# Shaping a minibinder against the UPF0235 protein HUU18_09860

The starting design is a helical minibinder of 91 residues that lies against a loop-rich surface of its target, the UPF0235 protein HUU18_09860 from Phycisphaerae. However plausible they look, all structures and binding effects here are computed, not measured.

Target sequence: MGDKSGESRGDTRPGGCRIALRVVPGSRRDSIVGWLGERLKVKIAAPPQDGRANQGVIRLLARALGVSEKSVTIINGEHMPEKVVEIAGVDPAWARQRLEGEMSRG

Starting design: MSEKEKKLERLKEKAKEEFKRRFSEYLDEDYIEDVLDEVLKEGPLREGVKEGYKLLFKATVKAFGSPELYEELKEELEEGAEDFLEALESQ

A model of the two together, with the target as the first chain:
Amino acid sequence: MGDKSGESRGDTRPGGCRIALRVVPGSRRDSIVGWLGERLKVKIAAPPQDGRANQGVIRLLARALGVSEKSVTIINGEHMPEKVVEIAGVDPAWARQRLEGEMSRG
Amino acid sequence: MSEKEKKLERLKEKAKEEFKRRFSEYLDEDYIEDVLDEVLKEGPLREGVKEGYKLLFKATVKAFGSPELYEELKEELEEGAEDFLEALESQ
Repeated sequence: MGDKSGESRGDTRPGGCRIALRVVPGSRRDSIVGWLGERLKVKIAAPPQDGRANQGVIRLLARALGVSEKSVTIINGEHMPEKVVEIAGVDPAWARQRLEGEMSRG
Repeated sequence: MSEKEKKLERLKEKAKEEFKRRFSEYLDEDYIEDVLDEVLKEGPLREGVKEGYKLLFKATVKAFGSPELYEELKEELEEGAEDFLEALESQ
């Protein structure tokens, strides 16, 4: 009982960051819009009928964080607007700060 | 523009706002508006609204490709279309 506080989450970690998303395709350009509750709302520049929203999410997040697309994996919600991604090799606090900085670009 | 034409344009704008309210969680608002401008361009408003719901529903499903999303949204969106059409007809 109480082992949760003993995890190495506060230390340097190679494992990465998980981010819950709300994905909206059909925009004219990719963007990170802001928080919708606990989910990061993102707009993806892909026609909805093309079914390429996942590819757009991976590219947007990889570009925003300066990581390889191979570092970004959709681990939940592959076929839903509500997704969870895992980004390998980044600190969660750093990633959050970086993504929030991208919101100001519109 | 006649009073009848002005009323029709007001109803089209109300329709676009309702579609944005219901679909903006799934689809970009510019995309929603483009679809609606097309389906509301000519013909009876009622048929354009019904076609708009069908097209945006299909686009949402194709964007994410989930049969579960299809079932989840189908009832919600069909009820919304019927409710909106009823409200529109009461004006």

At the end of the binder's first helix, E25 pairs with target R22 and Y26 rests on target P81. In the following loop, D28 meets target P25, G26, S27 and K43. Helix 2 sets Y31 against target G26, P48 and Q49, while D30 and D34 pair with target R28. Helix 3 brings K62 to target Q49, A63 to target P48, and F64 to target P25, H79, M80 and P81. Beyond it, binder S66 and L69 touch target H79 and M80, respectively.

Each round mutates the best binder so far, called the baseline.

## Round 1: E25Y and E33D

Together, E25Y and E33D rank higher than the start and become the baseline. Binder position 25 gives up its salt bridge with target R22 but keeps its backbone hydrogen bond there. The tyrosine lies against target R22, P81 and E82 and hydrogen-bonds to E82, while binder S66 loses contact with target H79. Position 33 in helix 2 has no steady contact in either form, so the ring's broader packing is the likelier cause, though it is not tested alone.

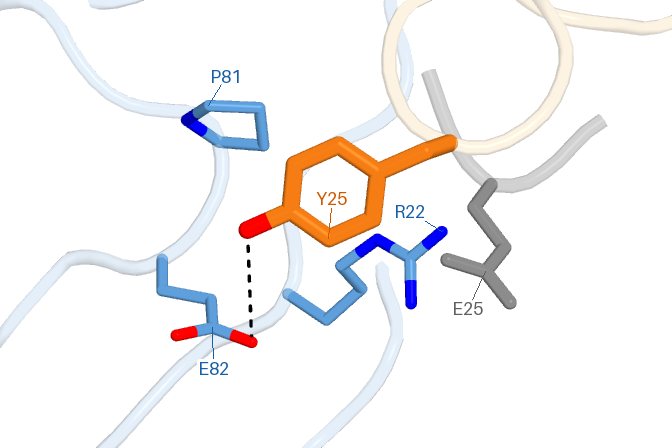
E25Y beside target R22, P81 and E82, with the old side chain gray, the new one orange and target residues blue. The close-ups each come from a single predicted structure, whose polar contacts are dashed; only those that persist from model to model count as bonds in the text.

## Round 2: S24D, Y25P, Y26M and Y31V

With S24D, Y25P, Y26M and Y31V, the design is far less likely to bind, by the model. It has no reliable placement on the target, so only the old contacts can guide us. The replaced tyrosines cover target R22, P81, G26 and P48, and proline may also distort the end of helix 1.

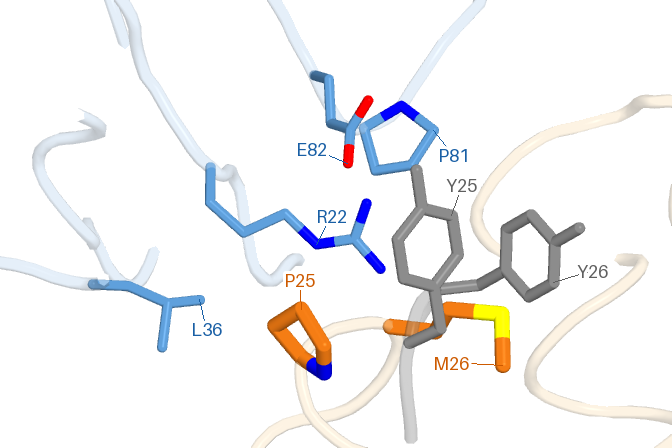
Y25P and Y26M with target R22, L36, P81 and E82.

## Round 3: D28H and F64L

The pair D28H and F64L is predicted to be strongly deleterious, and the position of the binder becomes uncertain. In the baseline, D28 forms a salt bridge with target K43, which a mostly neutral histidine cannot reproduce. Leucine also offers less surface than F64 to the patch around target M80 and P81. Either loss could matter.

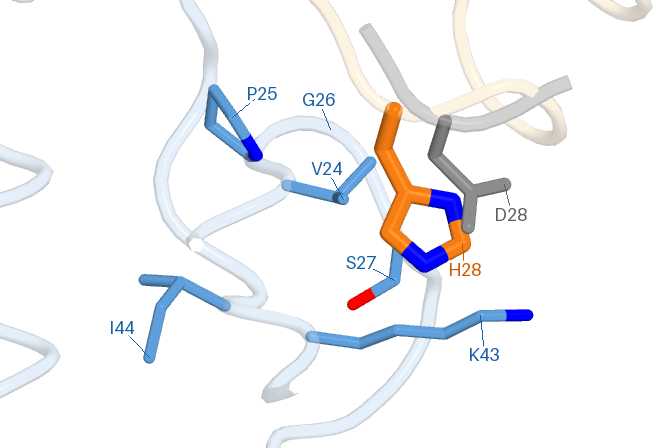
D28H, overlaid on the baseline pose, near target P25, G26, S27 and K43.

## Round 4: K62D and F64P

Introducing K62D and F64P into helix 3 ranks far lower, with no dependable complex. Aspartate is much shorter than the lysine that lies along target Q49. Proline removes the aromatic ring and lacks the backbone NH that a helix uses, so both packing and local shape may suffer.

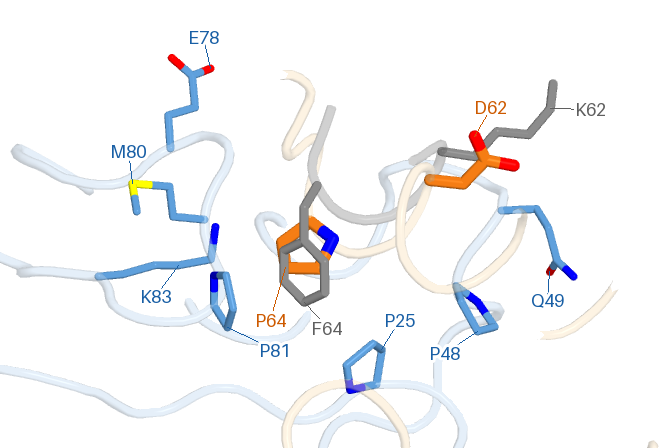
F64P and K62D among target P25, P48, Q49, M80 and P81.

## Round 5: Y31H and D34R

Y31H with D34R, both in helix 2, is expected to reduce affinity sharply. No convincing bound arrangement emerges. Binder D34 normally pairs with target R28, so arginine would turn attraction into repulsion. Histidine may also cover target G26 and P48 less well than tyrosine.

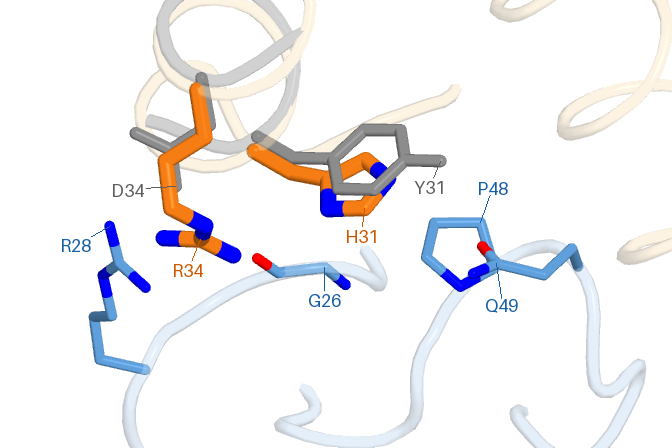
Y31H and D34R, overlaid on the baseline pose, with target G26, R28, P48 and Q49.

## Round 6: Y25R, Y26S, D28H and F64K

The combination Y25R, Y26S, D28H and F64K ranks far below the baseline, and the model cannot settle where it sits. It strips away the aromatic rings around target P81 and the acidic partner of target K43. It would also put positive charge beside target R22 and on a largely nonpolar patch.

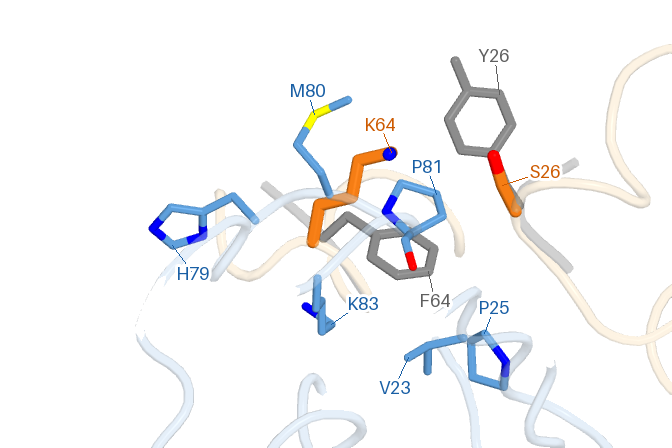
F64K and Y26S, overlaid on the baseline pose, near target P25, H79, M80 and P81.

## Round 7: D28Q, Y31E, A63N and S66F

Under D28Q, Y31E, A63N and S66F, the modelled interface deteriorates severely, leaving no trustworthy geometry. Binder position 28 again loses its charge, while Y31 and A63, both resting on target P48, become more polar and presumably suit a proline ring less well. S66 has no steady contact in this baseline, so its part is unclear.

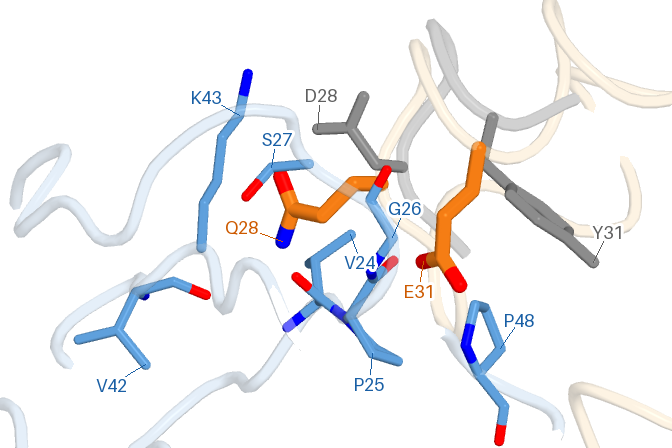
D28Q and Y31E, overlaid on the baseline pose, with target P25, G26, K43 and P48.

## Round 8: Y31L and K62N

Y31L plus K62N ranks lower, so the round 1 design remains the baseline. Leucine still touches target G26 but loses the packing on target P48 and the hydrogen bond to target Q49. Binder L27 also leaves target P48. In exchange, N62 touches target P48 and Q49 and forms a backbone hydrogen bond with target D50, and S66 returns to target H79. The loss of the ring appears to outweigh these gains, although the mutations are not separated.

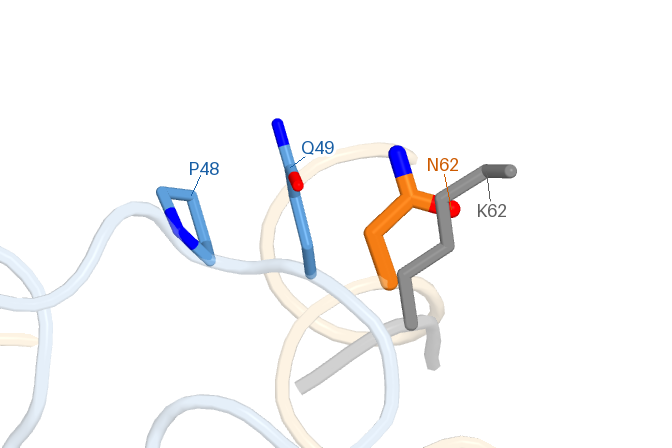
K62N beside target P48 and Q49.

## Round 9: G65Q

G65Q alone is predicted to be beneficial and is carried forward. The glycine, in the loop after helix 3, only grazes target H79. Glutamine hydrogen-bonds to the backbone of target G51, while its own backbone bonds to target H79. A long polar side chain probably helps by reaching a backbone group that glycine cannot.

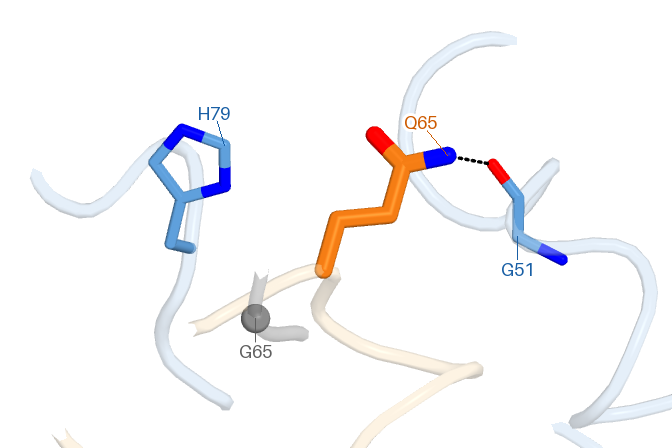
G65Q with target G51 and H79.

## Round 10: E72M and F84V

Adding E72M and F84V makes binding more likely, by the model, and both join the baseline. Neither helix 4 position contacts the target steadily, before or after. Elsewhere, binder S66 now rests on target H79 and hydrogen-bonds to its backbone, and L69 settles against target M80. The benefit may be indirect, through the seating of helix 4 and the preceding loop.

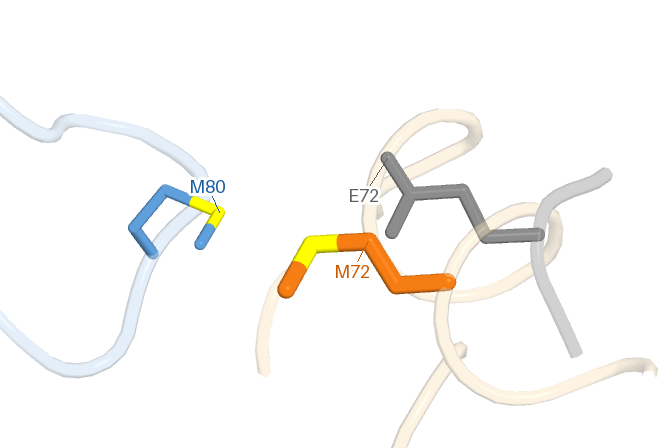
E72M near target M80.

## Round 11: D28Q

On its own, D28Q is expected to reduce affinity greatly, and the binder can no longer be placed with confidence. The aspartate makes a backbone hydrogen bond with target P25, fits against target G26 and S27, and pairs with target K43. Glutamine is neutral and longer, so charge, fit or both seem essential. This mutation could suffice to explain round 7.

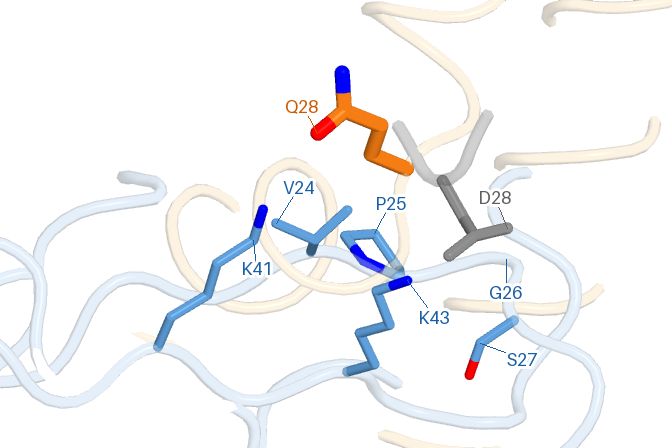
D28Q, overlaid on the baseline pose, among target P25, G26, S27 and K43.

## Round 12: Y25E, G43I, E51K and Q65G

A variant carrying Y25E, G43I, E51K and Q65G ranks far lower. Binder positions 25 and 65 revert to their starting residues. E25 regains the salt bridge with target R22 but gives up target P81 and E82, and G65 loses target G51. The hydrogen bonds from Y31 to target Q49 and from A63 to target P48 also disappear. This agrees with rounds 1 and 9, though binder positions 43 and 51, without steady contacts, could act through the fold.

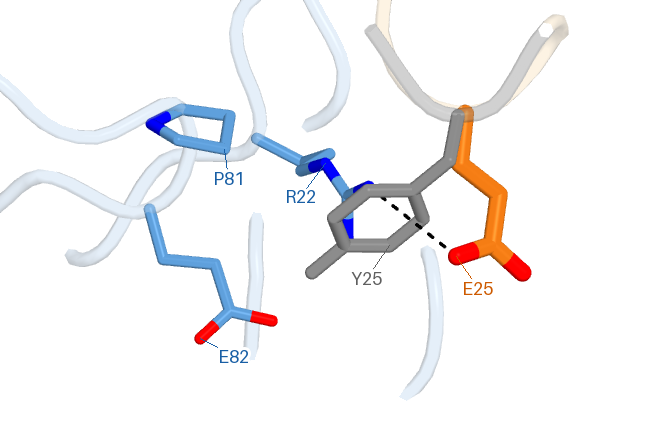
Y25E beside target R22, P81 and E82.

## Round 13: Y25D, D30E, D34W and F64W

The set Y25D, D30E, D34W and F64W is predicted to be highly deleterious and yields no reliable complex. It removes the ring at binder position 25 and alters the acidic partners of target R28. Tryptophan may also be too bulky for the space F64 occupies, but no single cause is isolated.

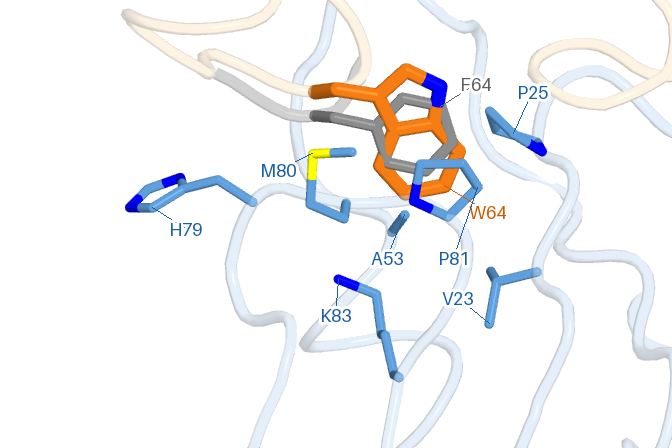
F64W among target P25, A53, H79, M80 and P81.

## Round 14: S24G and F57K

With S24G and F57K, binding is less likely, by the model, and the round 10 baseline stands. The contacts explain little: position 24 in helix 1 loses only a glancing touch of target V24, and position 57 has no steady target contact. Replacing a hydrophobic ring in helix 3 with lysine may disturb the binder's own packing.

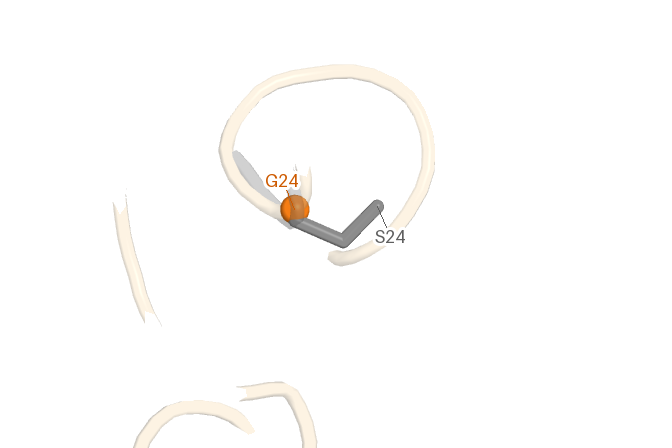
S24G, with no target residue close enough to be drawn.

## Round 15: S24G, Y31W, V39A and L88V

The modelled interface improves with S24G, Y31W, V39A and L88V, and all are kept. W31 covers target G26 and P48 without the tyrosine's hydrogen bond to target Q49, suggesting that a broad ring matters more than that bond. G24 merely brushes target R22, and binder positions 39 and 88 make no steady contact. Tryptophan is a plausible but unproven source of the gain. That S24G is tolerated here points to F57K as the liability in round 14.

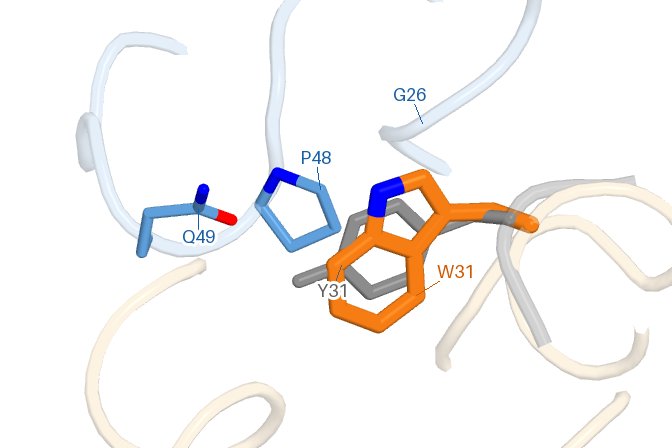
Y31W with target G26, P48 and Q49.

## Round 16: F64Y

The single mutation F64Y ranks lower and is not retained. Tyrosine keeps target H79, M80 and P81 but loses target P25. Next to it, binder Q65 loses its hydrogen bond to target G51, and S66 lets go of target H79. The added hydroxyl seems to fit poorly, perhaps shifting the ring and the adjoining loop.

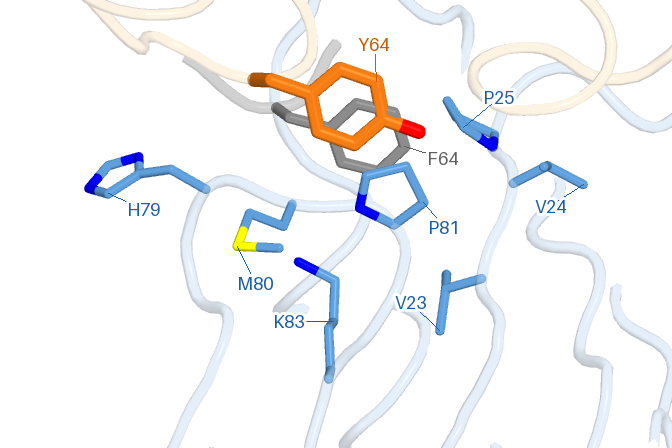
F64Y among target P25, H79, M80 and P81.

## The final design

The best design is that of round 15, which ranks far higher than the start. It carries S24G, E25Y, Y31W, E33D, V39A, G65Q, E72M, F84V and L88V.

Final sequence: MSEKEKKLERLKEKAKEEFKRRFGYYLDEDWIDDVLDEALKEGPLREGVKEGYKLLFKATVKAFQSPELYEMLKEELEEGAEDVLEAVESQ

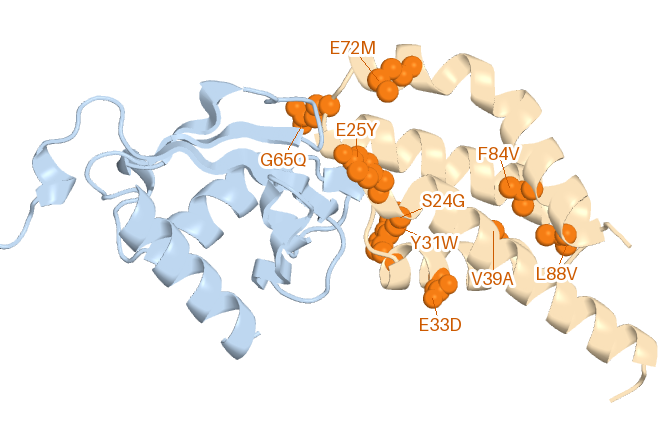
The final complex, with the target pale blue, the binder pale orange and side chains that differ from the start as orange spheres.

## What this target wants from a binder

The predictions favor a short acidic side chain at binder position 28, where aspartate fits the target's P25 to S27 loop and pairs with its K43. At position 64 they favor phenylalanine, a nonpolar ring against target P25, H79, M80 and P81. At position 65 they favor glutamine, which reaches the backbone of target G51. Single mutations support each of these preferences.

Combined mutations suggest large aromatic residues on either side: tyrosine at 25 against target R22, P81 and E82, and tryptophan or tyrosine at 31 over target G26 and P48. Binder Y26, L27, K62, A63, S66 and L69 complete the interface. The early salt bridges to target R28 are not among the final contacts.

The predictions argue against replacing D28, even with glutamine, and against adding a hydroxyl to F64. Less directly, they discourage removing the interface rings, putting proline into the contacting helices, facing target arginines with positive charge, and placing a charge at the binder's hydrophobic position 57.